Target, a plasmid stabilization protein from Verrucomicrobiaceae (possibly a single domain of it): MLPAVFHQEAIQELEEAVVWYAERSPRVAARFQEAIEAGVRSAQEHPERHAFLRQTGKRAVRLDRYPYLIVYEQHPGHIWINAIAHEKRHPDYWLGREL

Starting binder, a 126-residue nanobody: QVQLQESGGGLVAAGGSLRLSCAASGNVDIIKGTGWYRQAPGKERELVASIRKDGTTDYADSVKGRFTISRDNAKNTVYLAMASLKPEDTAVYYCAASLIWDLALGRLPEGLVAYWGQGTQVTVSS

Co-folded model of the target and the binder:
């Protein structure tokens, strides 16, 4: 299982999403956090099994009950989490993110 | 948003004890894990101890048996009880909090930290 390394902007996106849900329902926020944890674990365990996102060279885990993608790349020693992106947002804003 | 405030640092003789506190405020219910990092002059910041929301703890080998991390949920405060202090424990100690936990690692890696405190100095004189 590869360690996950987050881009700082992806951590900020996660924080913003969690806060948004928590202001509406603490229980929904907790379930969202669990969904993110499960999605990250899936990418860590099976990094090659998730589909590429729109010819970007990056893969995504789609959260089942939330409109968010975990956008990542596989690197030799880790997975690099580029974004925790709302699925309706255009991908241009995170394409240039690097380690 | 979450704010973290450390306290309890200071000067102590070798062999002594200190207890650091990290008080969280704001949206504290979203914190999934809290940890203590330290940075000595000229060295990289290192994880010392972490505690998951369910109470699971992890320690760096260099502090195991001497330091204890604990949490008081009523006060939204995480403590680091440091005993048998050595001069090499001298560092700025930072509280760190995450919004997710990496179960595979069983600890709080720096890349998952969403919130940092300002730091508190611990100095252990020989």
């Amino acid at each position: 299982m590869l360690p996950a390394v987050f881009h700082q902007e992806a951590i900020q996106e996660l924080e913003e999403a969690v806060v948004w849900y928590a202001e509406r329902s603490p229980r929904v926020a907790a379930r969202f956090q669990e969904a993110i944890e499960a999605g990250v674990r899936s990418a860590q365990e099976h990094p090659e099994r998730h589909a590429f996102l729109r010819q970007t060279g990056k893969r995504a885990v789609r959260l089942d009950r939330y409109p968010y993608l975990i956008v990542y790349e596989q690197h030799p020693g880790h997975i690099w989490i580029n974004a925790i992106a709302h699925e309706k947002r255009h991908p241009d804003y995170w394409l240039g993110r690097e380690l | 948003q979450v704010q973290l405030q450390e306290s309890g640092g200071g000067l102590v003789a070798a062999g002594g004890s200190l207890r650091l506190s990290c008080a969280a405020s704001g949206n504290v219910d979203i914190i999934k894990g809290t940890g203590w990092y330290r940075q000595a002059p000229g060295k990289e910041r290192e994880l010392v101890a972490s505690i998951r929301k369910d109470g699971t703890t992890d320690y760096a080998d260099s502090v195991k048996g001497r330091f204890t991390i604990s949490r008081d949920n009523a006060k939204n405060t995480v403590y680091l009880a440091m005993a048998s202090l050595k001069p090499e424990d001298t560092a700025v100690y930072y509280c760190a909090a995450s919004l997710i936990w990496d179960l595979a690692l069983g600890r709080l890696p720096e890349g998952l930290v969403a919130y940092w405190g300002q730091g508190t100095q611990v100095t252990v004189s020989s």

The site spans the target's N-terminal segment, including Phe6 on a strand, and two helical stretches, one bearing Ile11, Leu14, Glu15 and Val18, the other Gln33, Ile36, Glu37, Arg41 and Gln44. The nanobody meets it mostly through CDR3, with help from CDR1. Residues are numbered sequentially along each chain, not by an antibody scheme. Every structure and every effect on binding described here is computed, not measured. Each candidate is made from and compared with the parent sequence, the best design up to that point.

The first candidate carries Ala114→Val in CDR3, where the alanine only grazes the target's Ile11. Predicted affinity is essentially unchanged, and the parent sequence stays. Valine packs against Ile11 and Glu15, and the binder's Arg52 and Leu103 reach the target's Glu37, but these additions bring no clear benefit.

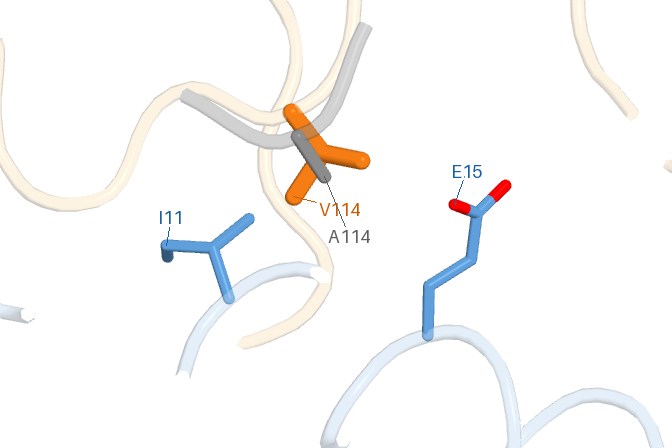
Ala114→Val beside Ile11 and Glu15, with the old side chain in gray, the new one in orange and target residues in blue. Dashes in these pictures mark polar contacts in a single prediction; the text counts only contacts that most of the models share.

Leu99→Asp and Tyr115→Arg come together in CDR3. The leucine rests on the target's Leu14 and Glu15, with a backbone hydrogen bond to Gln33, while the tyrosine both packs against and hydrogen-bonds to Glu15. Predicted affinity falls sharply, and both are dropped. The binder can no longer be placed with confidence. A carboxylate beside Leu14 and Glu15 is a plausible cause, though the two substitutions cannot be separated.

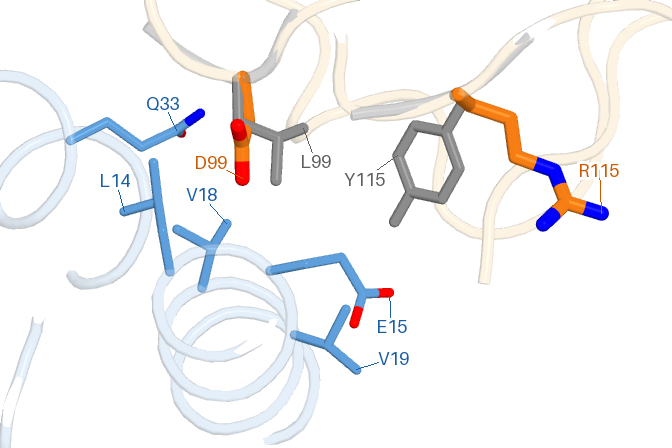
Leu99→Asp and Tyr115→Arg laid onto the parent's pose, with target Leu14, Glu15, Val18, Val19 and Gln33.

Gly111→Leu adds a side chain at a CDR3 position that lightly brushes the target's Phe6 and Ile11. The result is a large fall in predicted affinity, so glycine stays. Leucine packs on Gln8 and Ile11, but the pose shifts: the binder's Ile100 loses Ile36, and its Tyr115 loses Glu15. There seems to be too little room for this much bulk.

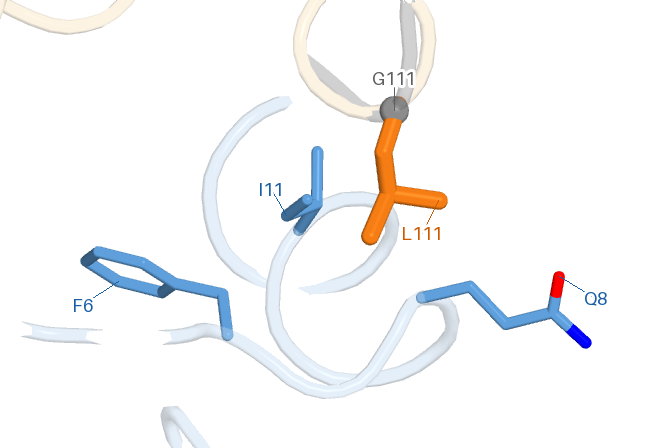
Gly111→Leu with the old binder laid onto the new pose, near target Phe6, Gln8 and Ile11.

Ile100→Phe alters the CDR3 residue nestled among the target's Phe6, Leu14, Ile36 and Glu37. Predicted affinity falls steeply, and the substitution is discarded. The ring keeps Phe6 and Glu37 and reaches Val40, but gives up Leu14 and Ile36. This largely nonpolar pocket probably needs isoleucine's shape as well as its hydrophobicity.

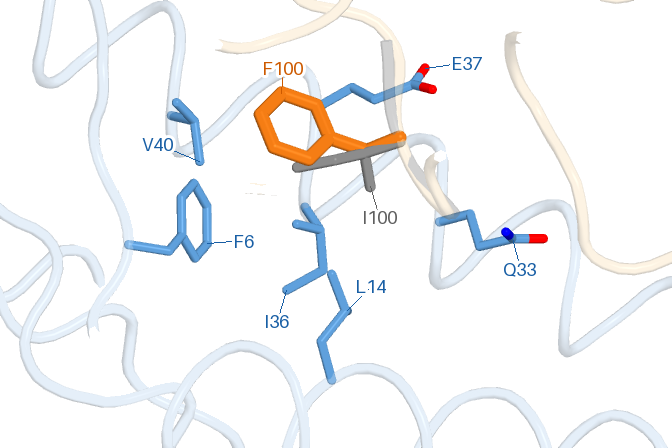
Ile100→Phe among target Phe6, Leu14, Gln33, Ile36, Glu37 and Val40.

Leu99→Ser puts a small polar residue where the leucine lies against the target's Leu14 and Glu15. Here predicted affinity falls a long way, and the parent sequence stands. No reliable pose emerges. Serine is uncharged, so losing the leucine's nonpolar packing appears damaging even without repulsion.

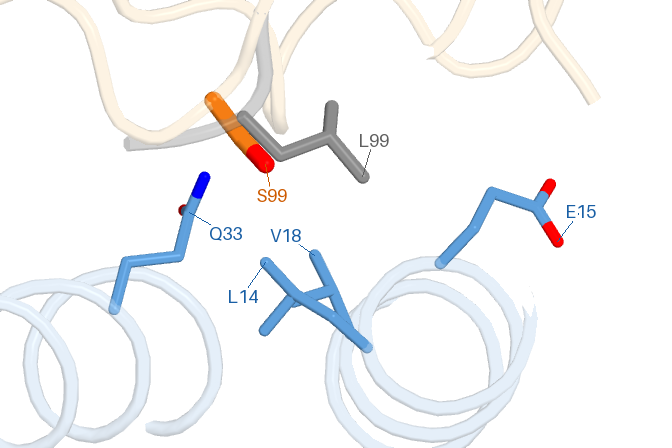
Leu99→Ser laid onto the parent's pose, with target Leu14, Glu15, Val18 and Gln33.

Leu99→Gly removes that same side chain from Leu14 and Glu15 altogether. Predicted affinity again falls heavily, and leucine is retained. The binder's placement is once more uncertain. Glycine could in principle keep the backbone bond to Gln33, which suggests that the side chain is needed, whether for packing or for shaping the loop.

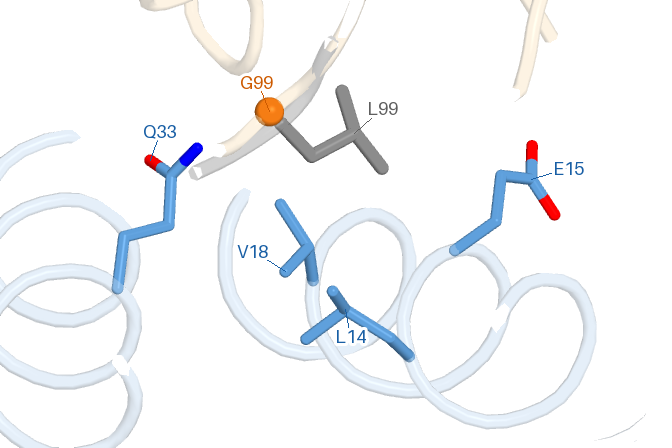
Leu99→Gly laid onto the parent's pose, with target Leu14, Glu15, Val18 and Gln33.

In CDR1, Asn27→Gly replaces a residue in only marginal contact with the target's Val19. Predicted affinity holds about level, and the parent sequence is kept. Glycine has no persistent contact with the target, so this edge of the site probably contributes little.

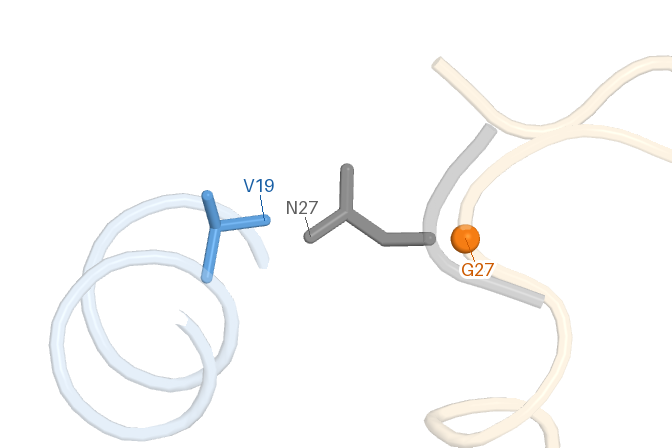
Asn27→Gly near target Val19.

Tyr115→Ser shortens the CDR3 residue that packs on and hydrogen-bonds to the target's Glu15. Predicted affinity falls, and tyrosine stays. Serine has a hydroxyl too, but seems too short to hold Glu15. New backbone hydrogen bonds, from the binder's Val2 to Glu15 and from Gly111 to the target's Phe6, do not make up the loss.

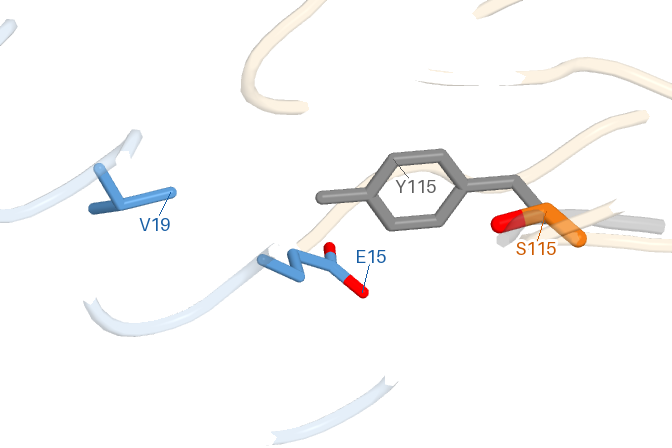
Tyr115→Ser with target Glu15 and Val19.

Ile100→Asn brings an amide of similar size to isoleucine into the pocket formed by the target's Phe6, Leu14, Ile36 and Glu37. A steep fall in predicted affinity follows, and the candidate is set aside. No pose can be trusted. Burying a polar group among mostly nonpolar side chains is likely to be costly.

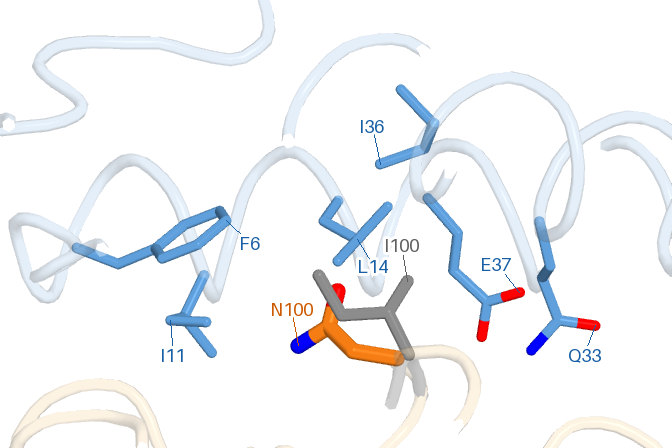
Ile100→Asn laid onto the parent's pose, with target Phe6, Ile11, Leu14, Gln33, Ile36 and Glu37.

Leu112→Phe is paired with Ala114→Ser in CDR3. The leucine packs on the target's Phe6, and the alanine skims Ile11. Predicted affinity rises, and this candidate becomes the parent sequence. Phe112 spreads across Phe6, Ile11 and Leu14, while Ser114 makes no lasting contact. The binder's Leu103, Ala104 and Leu105 also pick up Glu37, Gln44 and Pro3, respectively. Fuller coverage of the nonpolar patch may explain the gain, but neither substitution is tested alone.

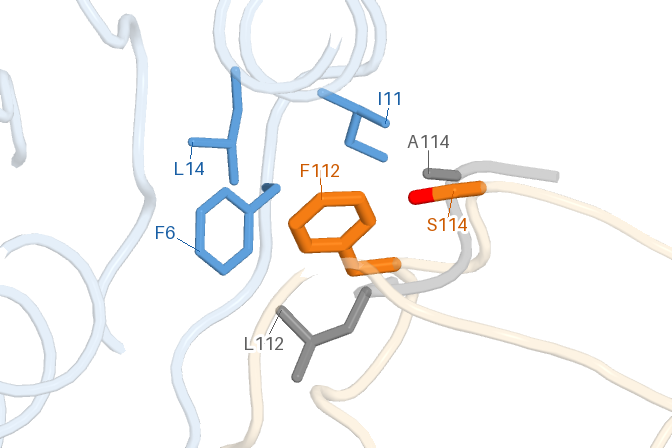
Leu112→Phe and Ala114→Ser with target Phe6, Ile11 and Leu14.

Lys32→Asn changes a CDR1 residue that leans on the target's Gln33. With it, predicted affinity rises, and the asparagine is carried forward. It hydrogen-bonds to Glu37, and the binder's Leu99 regains contact with Leu14. A short polar side chain may simply fit here better than a long, flexible lysine; how much the hydrogen bond adds is uncertain.

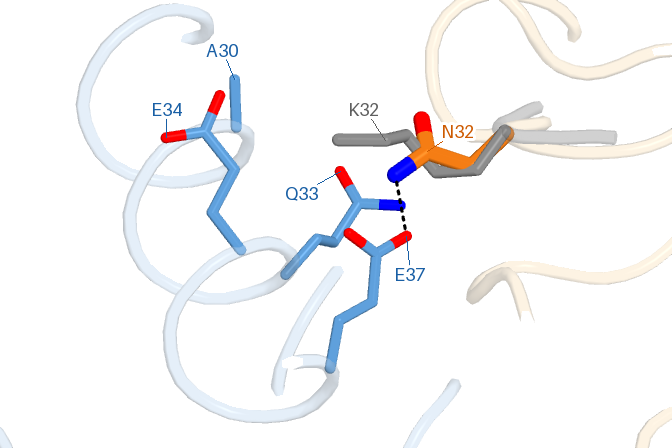
Lys32→Asn with target Ala30, Gln33, Glu34 and Glu37.

Gly111→Ser returns to a position that, in the current parent sequence, forms a backbone-to-backbone hydrogen bond with the target's Phe6. Predicted affinity rises, and serine joins the parent sequence. It packs on Val5 and Phe6 and hydrogen-bonds to the Phe6 backbone, although the binder's Leu99 slips off Leu14. Serine appears small enough to fit where leucine did not, and polar enough to suit an exposed strand edge.

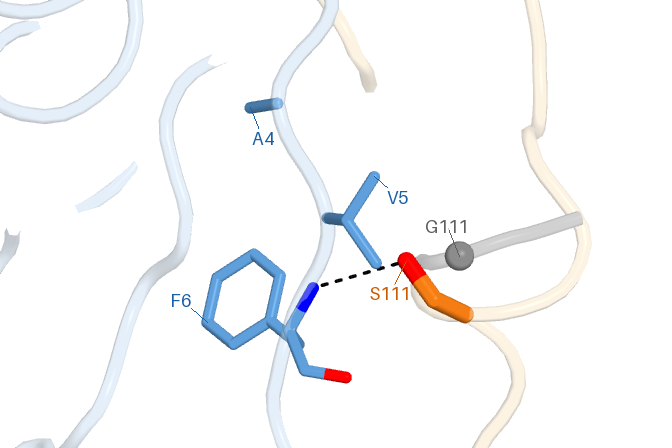
Gly111→Ser beside target Ala4, Val5 and Phe6.

Leu99→Tyr and Ile100→Asp alter neighboring CDR3 residues. The leucine now packs on the target's Glu15 and Val18 and keeps its backbone bond to Gln33; the isoleucine still sits among Phe6, Leu14, Ile36 and Glu37. Predicted affinity falls drastically, and neither is adopted. The complex has no dependable pose. Aspartate would put a charge in the nonpolar pocket, next to Glu37, which could be enough, so tyrosine's own effect is unknown.

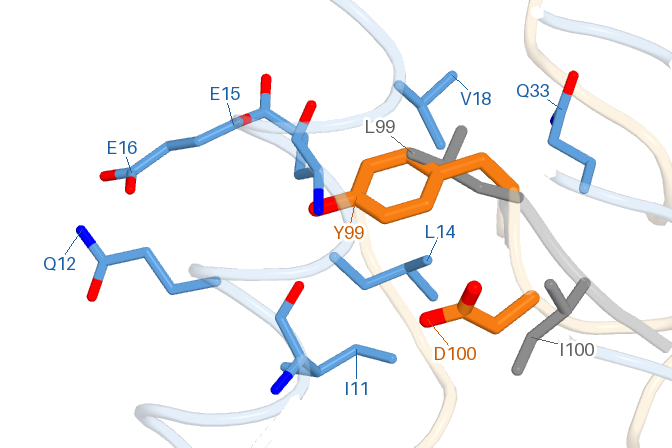
Leu99→Tyr and Ile100→Asp laid onto the parent's pose, with target Ile11, Gln12, Leu14, Glu15, Glu16, Val18 and Gln33.

Ile30→Leu in CDR1 accompanies Arg52→Trp in CDR2. The isoleucine packs on the target's Val18, with a backbone hydrogen bond to Gln33, and the arginine forms a salt bridge with Glu37. The pair makes predicted affinity fall, leaving the parent sequence in place. Leu30 keeps the old contacts and adds Ala22, whereas Trp52 has no stable contact and the binder's Ala104 loses Gln44. The missing salt bridge is the likelier cause, though it is not isolated.

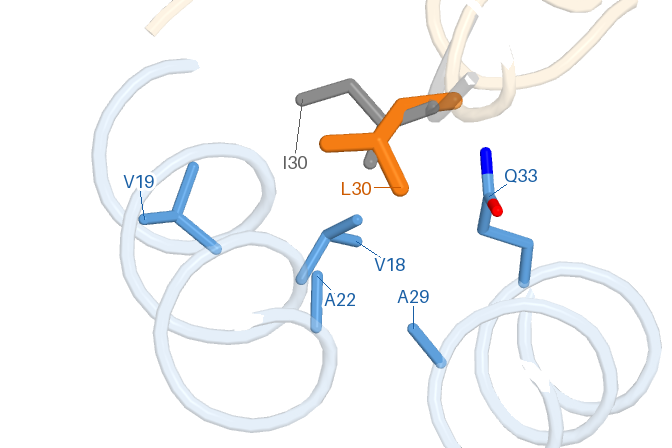
Ile30→Leu with target Val18, Val19, Ala22, Ala29 and Gln33.

Asn32→Asp turns the CDR1 amide that hydrogen-bonds to the target's Glu37 into a carboxylate. Predicted affinity hardly moves, so asparagine remains. Aspartate sits close to the like-charged Glu37, and the binder's Leu105 loses Pro3. The contacts do not explain this tolerance, but it suggests that the earlier gain owed more to replacing lysine with something shorter than to the hydrogen bond.

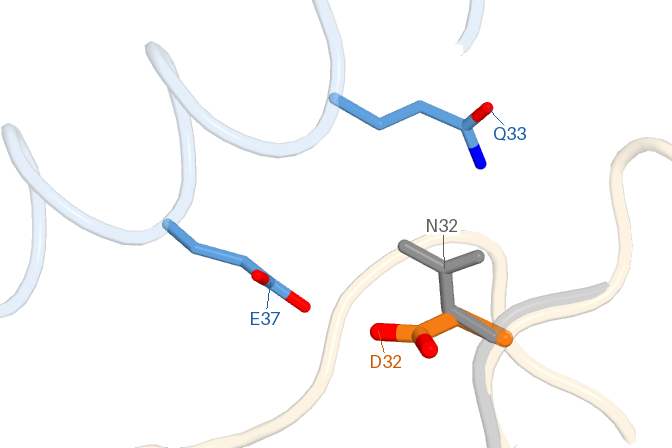
Asn32→Asp near target Gln33 and Glu37.

Ser111→Ala comes with Val113→Arg in CDR3. The serine packs on the target's Val5 and Phe6 and bonds to the Phe6 backbone, while the valine just reaches Ile11. Predicted affinity falls sharply, and both are rejected. Ala111 keeps only a faint touch on the strand. Arg113 hydrogen-bonds to Gln8 and packs on Ile11, but the binder's Leu99 loses Val18 and its Leu103 loses Glu37 and Arg41. Either the missing hydroxyl or the bulky arginine could be unsettling the loop.

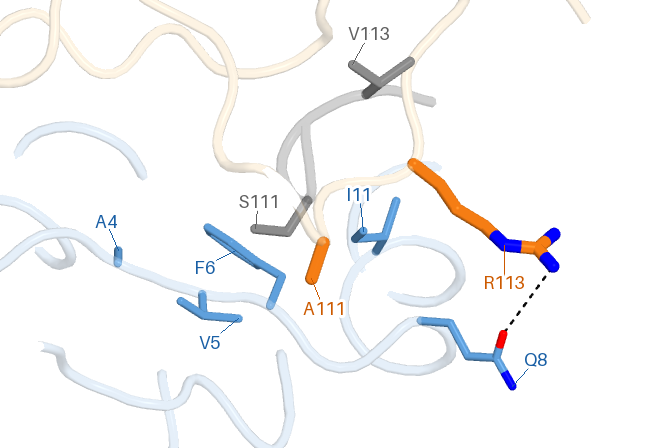
Ser111→Ala and Val113→Arg with target Ala4, Val5, Phe6, Gln8 and Ile11.

The best design overall combines Lys32→Asn, Gly111→Ser, Leu112→Phe and Ala114→Ser. Its predicted affinity is far above that of the starting binder, and its interface is modelled with confidence.

Final sequence: QVQLQESGGGLVAAGGSLRLSCAASGNVDIINGTGWYRQAPGKERELVASIRKDGTTDYADSVKGRFTISRDNAKNTVYLAMASLKPEDTAVYYCAASLIWDLALGRLPESFVSYWGQGTQVTVSS

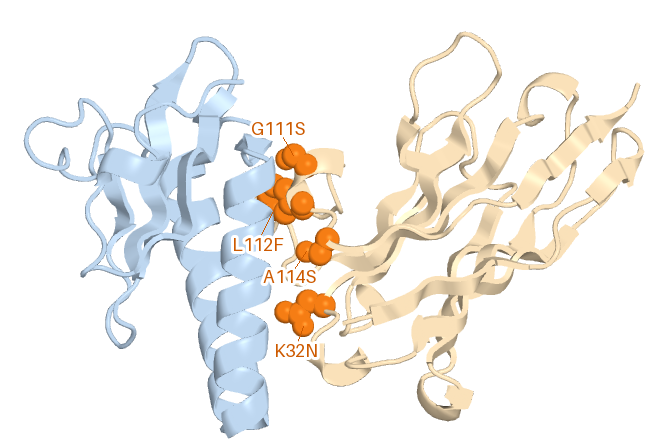
The whole final complex, with the target in pale blue, the binder in pale orange and side chains that differ from the start as orange spheres.

Against this target, the predictions favor an aliphatic core in CDR3: Ile100 in the pocket of Phe6, Leu14, Ile36 and Glu37, and Leu99 against the helix bearing Glu15 and Val18. Along the target's strand, they favor a small polar Ser111 bonding to the Phe6 backbone, followed by Phe112, which finally rests on Ala4 and Phe6 and whose benefit is seen only together with Ser114. Around this core, they support keeping Tyr115 on the target's Glu15, a short polar residue at binder position 32, and probably Arg52 paired with the target's Glu37. Binder positions 27 and 114 look tolerant of the changes tried.

The predictions disfavor small or polar replacements for Leu99, polar or aromatic ones for Ile100, a bulky residue at 111 and a shortened side chain at 115. Extra contacts at the rim are a poor guide on their own, since several candidates gain them while loosening the core and losing predicted affinity.